The target is a DUF4327 domain-containing protein from Cyanophyceae.

Target sequence: MDTAVKYDIEFIKDEARQLVSKGVVNRQQPIYTLCKYVSEREWPLFELELEKNEFLLRDRIIDLLSHERWEED

Starting nanobody, numbered sequentially along the chain: DVQLVESGGGLVQPGGSLRLSCAASGRTFDVHVMGWFRQAPGKEREFIGAIPQGSGSTHYALSEYGRFTISRDNSKNTLYLQMNSLRPEDTAVYYCAAGWILLTLYRGEETYWGQGTLVTVSS

A model of the two together, with the target as the first chain:
């Protein structure tokens, strides 16, 4: 069971995109909303990665997925 | 229902390359993350990598980085695994998988599986 999968920021962004696409969260909701879809064991790892990349849990999901801002640049 | 059919397995020499295909039913790619696993004889099923629905990044197990590439053709509803620099330890049954999100897929939870395609790497 030792699949070496990192919870890096791109993994978190892709999961957030999946959840938005499925309609279970939306881009205006806070990033901490994601905790409902991440197990208690995994959530601390997400929090550490978010902190490392300077995201706050109270930031909006759209801020996490700021791909739209990059494309407008 | 989700139906996944792998193909492209066979016998290949060490150092060789092989491309596996996974044909997915209907709207599988629209609503699922997709991935590849393998299972060598006597071992547990091992995650290789996954691709989210839409335009996200491909996520690989660290043990497979550099040799394997996952891609898809949305017009054909087909997932691919390009395997290069094959080694005898890559001998396994390779499985296509579809899941709800990446977190459950890479653990093999709540996952739809194909029947597998055998890859044998031997001189």

Every structure and binding outcome described here is a computational prediction, not a measurement.

The first trial, Ile101Leu + Tyr106Arg in the binder's CDR3, ranks worse than the start, which remains the parent sequence (the best design so far). Ile101 rests against the target's Glu15, while Tyr106 lies on target Val5 and Tyr7 and hydrogen-bonds to Tyr7 and Glu42. The variant cannot be placed reliably, and neither substitution can be blamed alone.

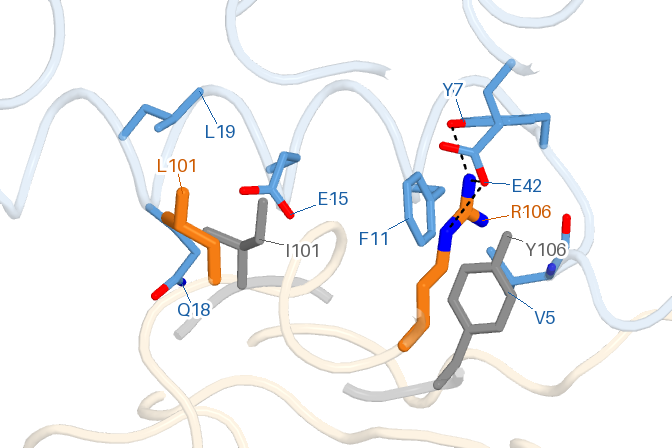
Ile101Leu + Tyr106Arg is shown near target Tyr7, Glu15 and Glu42, with old side chains gray, new ones orange and target residues blue. Here and below, any dashes link polar atoms that lie close in one sampled model; a bond that most other predictions lack is treated as absent in the text.

Leu103Met, also in CDR3, is strongly disfavored by the calculation. Leu103 nestles among the target's Tyr7, Phe11, Glu15, Val38 and Phe46, and its backbone hydrogen-bonds to Glu15. Methionine yields no dependable model, suggesting that this largely nonpolar pocket prefers a compact, branched shape.

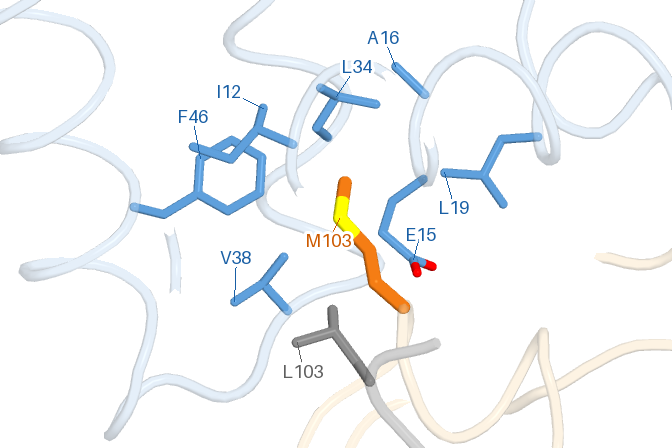
Leu103Met is shown with target Glu15, Val38 and Phe46.

Ser57Lys + Ile101Leu ranks far better and becomes the parent sequence. In CDR2, Lys57 keeps the backbone hydrogen bond to target Asp14 and adds contact with Glu10, an acidic neighborhood that plausibly suits lysine. Leu101 still touches target Glu15 and now reaches the nonpolar Leu19. Either substitution could supply the gain, though Leu101's presence here casts suspicion on Arg106 in the first trial.

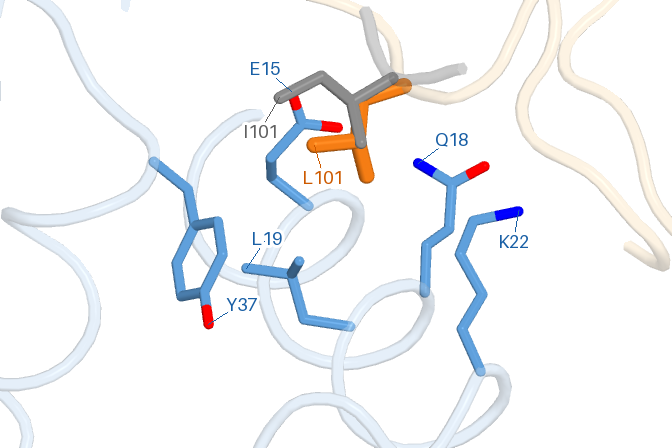
Ile101Leu is shown with target Glu15, Gln18 and Leu19.

Trp100Gly in CDR3 gives a much poorer predicted binder. Tryptophan spreads across the target's Lys22, Val24 and Tyr37, with a backbone hydrogen bond to Lys22, whereas glycine only grazes Gln18 and Lys22. The binder's Gln53 also loses its bond to Lys22, so the large ring may help organize this whole patch.

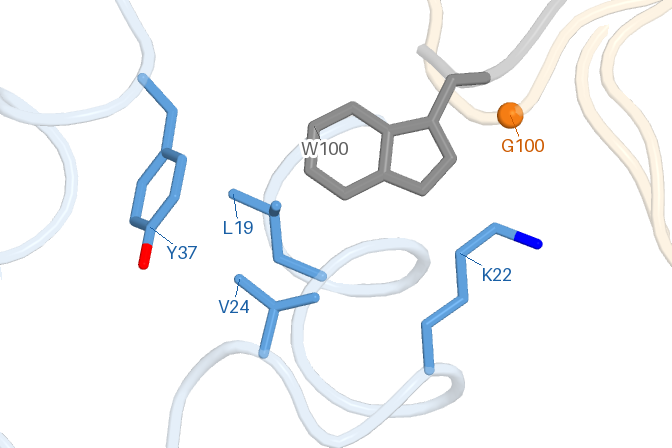
Trp100Gly appears beside target Lys22, Val24 and Tyr37.

Gly56Arg in CDR2 is computed to be highly unfavorable. Glycine only brushes target Asp14, and arginine finds no lasting partner. Binder Lys57 loses its backbone bond to Asp14, and Leu102 its packing against target Glu15. Glycine may permit a loop shape that arginine disturbs.

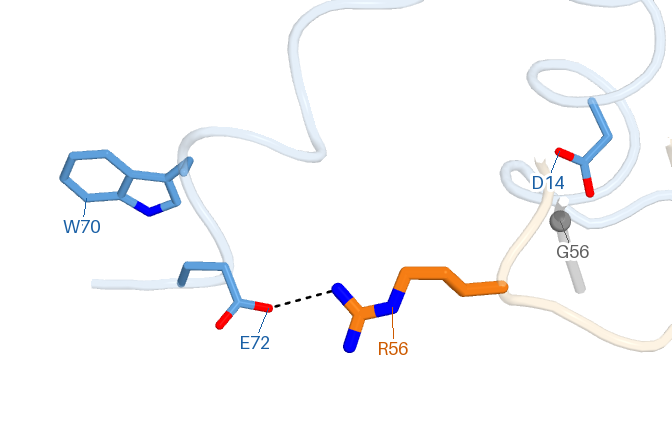
Gly56Arg is drawn with target Asp14, Trp70 and Glu72.

His59Tyr ranks far worse. This CDR2 histidine leans on target Phe11 and hydrogen-bonds to Asp14. The variant has no trustworthy bound arrangement; perhaps the longer tyrosine cannot satisfy both neighbors at once.

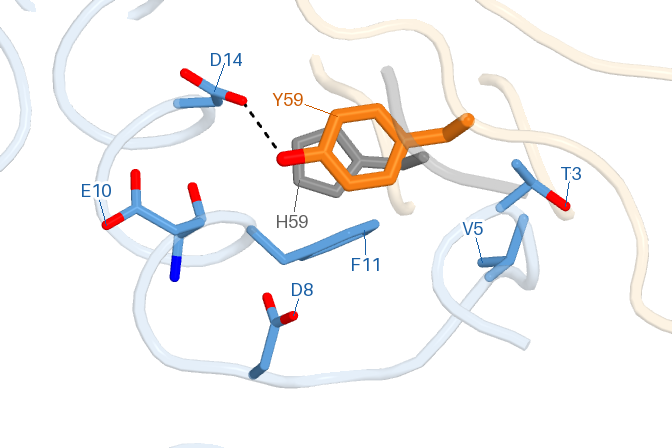
His59Tyr is shown with target Glu10, Phe11 and Asp14.

Lys57Arg leaves the ranking about level, and the parent sequence keeps lysine. Arginine gives up the contact with target Glu10 and the backbone bond to Asp14, which it now scarcely meets. The contacts do not explain the tie, although retaining a positive charge may matter.

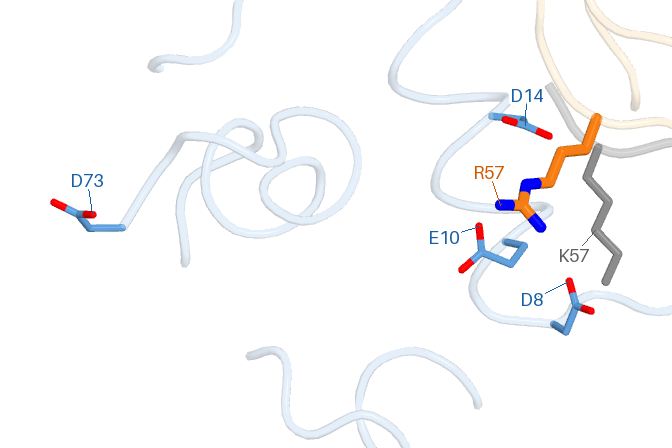
Lys57Arg appears near target Glu10 and Asp14.

The calculation strongly disfavors Gly56Gln + His59Val, and no convincing complex emerges. The pair removes both the flexible glycine near target Asp14 and the histidine that engages Phe11 and Asp14. Valine's side chain cannot hydrogen-bond, but the two effects cannot be separated here.

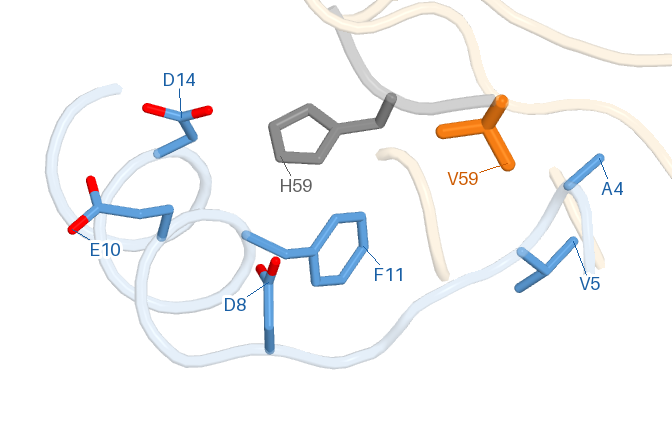
His59Val is drawn with target Glu10, Phe11 and Asp14.

Leu102Ile + Tyr106Trp in CDR3 is expected to hurt. Ile102 preserves leucine's packing against target Phe11 and Glu15 and the backbone bond to Glu15. Trp106 lies on target Thr3 and Ala4, replacing tyrosine's contacts with Val5, Tyr7 and Glu42. That shift makes the bulkier ring the likelier cause, without proving it.

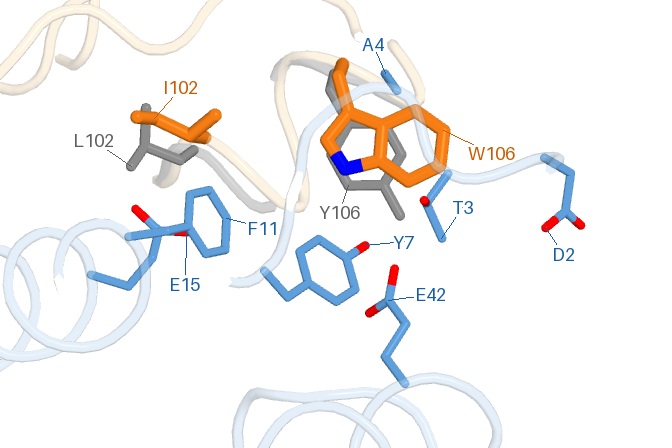
Leu102Ile + Tyr106Trp is shown with target Thr3, Ala4, Phe11 and Glu15.

With Gln53Phe in CDR2, the design ranks far worse. Gln53 lies against target Gln18, forms a backbone hydrogen bond with it, and also bonds to Ser21 and Lys22. The variant's placement is uncertain, probably because a phenyl ring offers these polar partners no donor or acceptor.

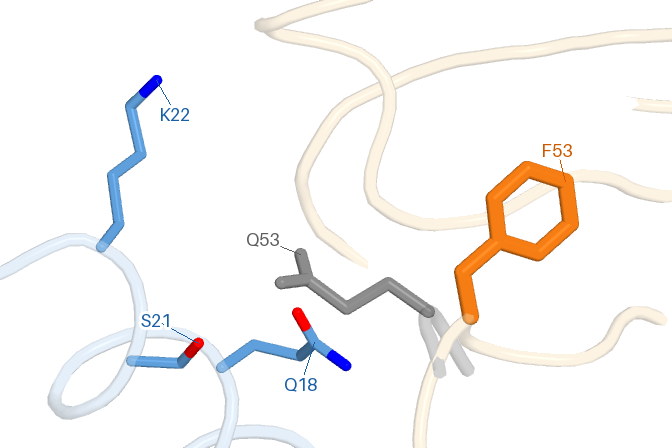
Gln53Phe appears beside target Gln18, Ser21 and Lys22.

Ser55Val is favored by the calculation and joins Lys57 and Leu101 in the parent sequence. Serine has no consistent target contact, whereas Val55 makes a backbone hydrogen bond to target Arg17. Since valine's side chain cannot form that bond, its branching may instead steady CDR2 in a suitable shape.

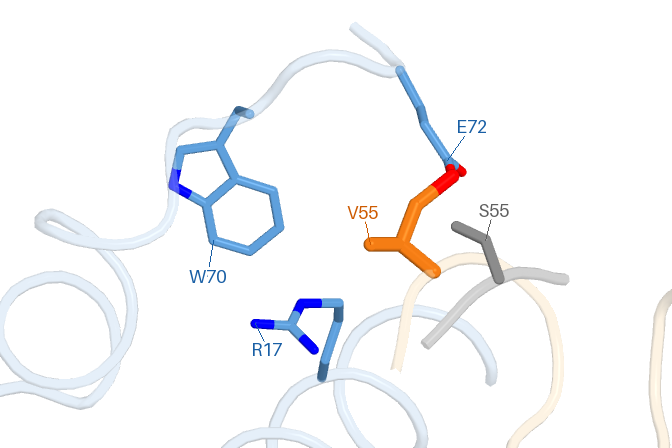
Ser55Val is drawn with target Arg17, Trp70 and Glu72.

His59Tyr, tried on this new parent sequence, is again a much poorer predicted binder. Histidine here touches target Glu10 as well as Phe11 and still bonds to Asp14. Tyrosine again gives no reliable complex, so Val55 does not rescue it.

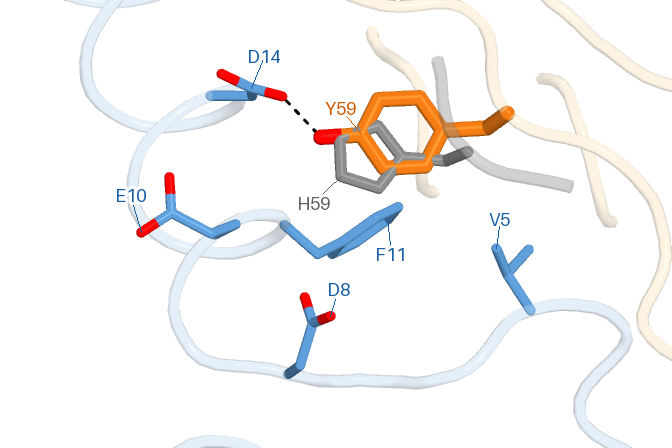
His59Tyr appears among target Glu10, Phe11 and Asp14.

Leu103Asp is computed to be very unfavorable. It puts a carboxylate where leucine meets the target's Tyr7, Phe11, Val38 and Phe46, close to the acidic Glu15. No dependable model results, but burying a charge beside a like charge is presumably costly.

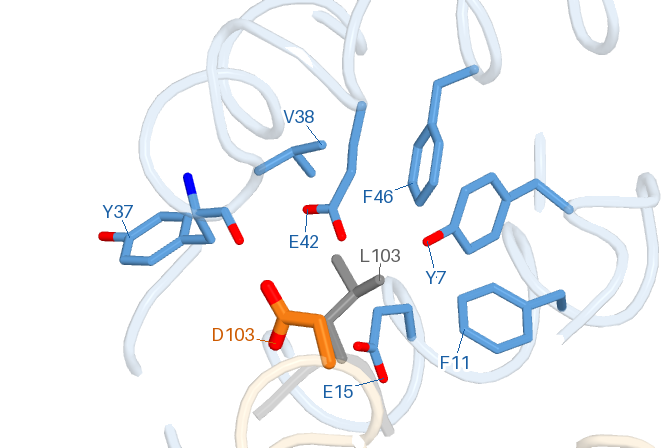
Leu103Asp is overlaid on the parent sequence's pose, with target Tyr7, Phe11, Glu15, Val38 and Phe46.

Val33Gln in CDR1 ranks far worse. Valine hardly reaches target Gln18, while glutamine packs against it and adds a hydrogen bond. However, binder Pro52 loses contact with Gln18, and Gln53 loses its bonds to target Ser21 and Lys22. The new bond seems to come at the expense of an established network.

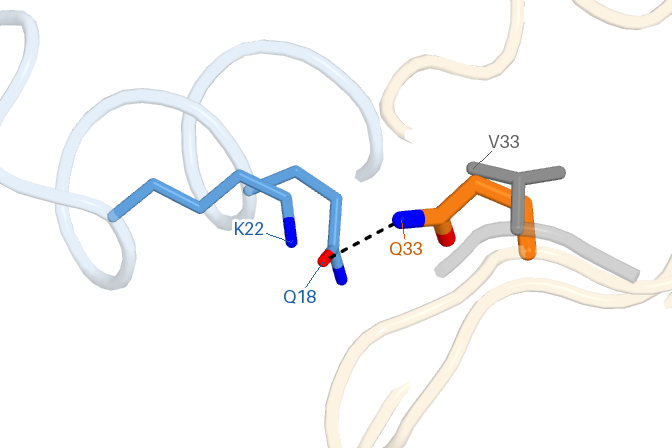
Val33Gln is shown with target Gln18 and Lys22.

Leu101Trp is expected to hurt considerably. Tryptophan keeps target Leu19 but leaves Glu15 for Lys22 and Val24, and the binder's Trp100 loses contact with target Tyr37. The two adjacent indole rings may be competing for the same surface.

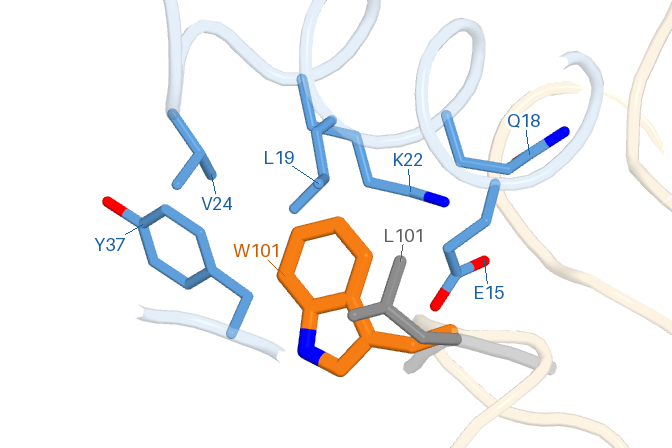
Leu101Trp is drawn with target Glu15, Leu19, Lys22 and Val24.

Tyr106Leu gives a better predicted binder and is carried into the parent sequence. In the model preceding this substitution, Tyr106 has shifted to touch target Ala4 and hydrogen-bond to the backbone of Asp2. Leucine instead settles against target Val5 and Phe11. Binder Leu103 gains contact with target Glu42, while framework Phe47 loses target Val5. A modest nonpolar side chain apparently suits this patch better than tyrosine does.

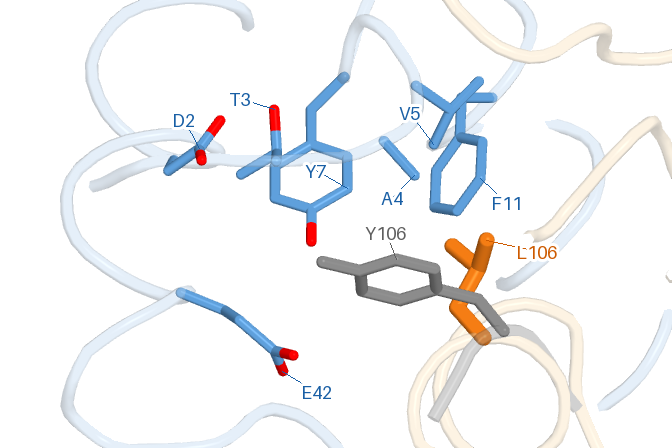
Tyr106Leu appears with target Asp2, Ala4, Val5 and Phe11.

Leu101Gly is heavily disfavored by the calculation. Leucine's packing against target Glu15 and Leu19 gives way to glancing contact with Glu15 and Gln18. The binder's Pro52 also loses its packing against Gln18, and Gln53 its backbone bond there. Together with the tryptophan result, this suggests that position 101 needs intermediate bulk.

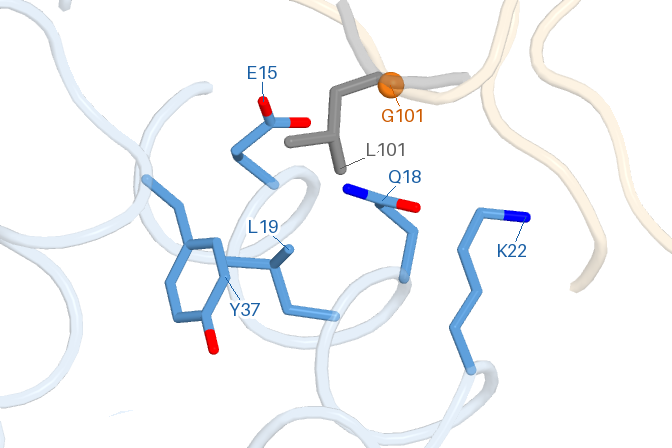
Leu101Gly is shown with target Glu15, Gln18 and Leu19.

Trp100Gln ranks worse. Glutamine still touches and hydrogen-bonds to target Lys22 but lacks tryptophan's contact with Tyr37, and binder Leu103 loses target Phe46. As with glycine, the missing aromatic surface is a plausible cause.

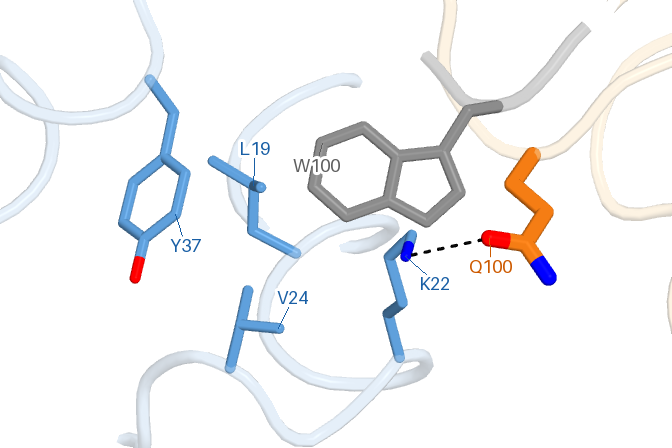
Trp100Gln is drawn with target Lys22, Val24 and Tyr37.

The best design overall carries Ser55Val + Ser57Lys + Ile101Leu + Tyr106Leu. It ranks far better than the start, and its interface is predicted with confidence.

Final sequence: DVQLVESGGGLVQPGGSLRLSCAASGRTFDVHVMGWFRQAPGKEREFIGAIPQGVGKTHYALSEYGRFTISRDNSKNTLYLQMNSLRPEDTAVYYCAAGWLLLTLLRGEETYWGQGTLVTVSS

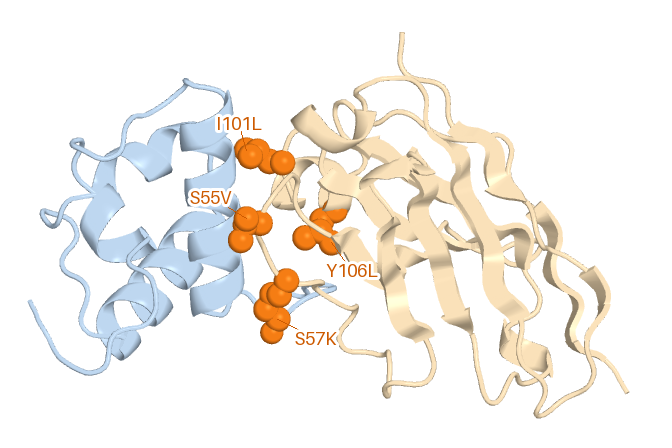
The final complex is shown with the target pale blue, the binder pale orange and the side chains that differ from the start as orange spheres.

Against this target, the predictions favor a binder with a nonpolar CDR3 surface: Leu103 in the pocket formed by target Tyr7, Phe11, Val38 and Phe46, Leu102 on Phe11 and Glu15, Leu101 reaching Leu19, and Leu106 on Val5 and Phe11. They also favor the broad ring of Trp100 over target Lys22 and Tyr37. Binder Arg107 forms a salt bridge with target Glu42, and framework Leu62 pairs backbones with target Ala4, though no trial tests either.

In CDR2, the predictions favor precise polar contacts: Gln53 with target Gln18, Ser21 and Lys22, and His59 with Asp14. Valine at binder position 55, glycine at 56, and lysine or arginine at 57 appear to support that loop. The choices to avoid, by these calculations, are methionine or a negative charge at 103, very small or very large residues at 101, loss of the ring at 100, phenylalanine at 53, tyrosine at 59, and long polar side chains at 33 or 56.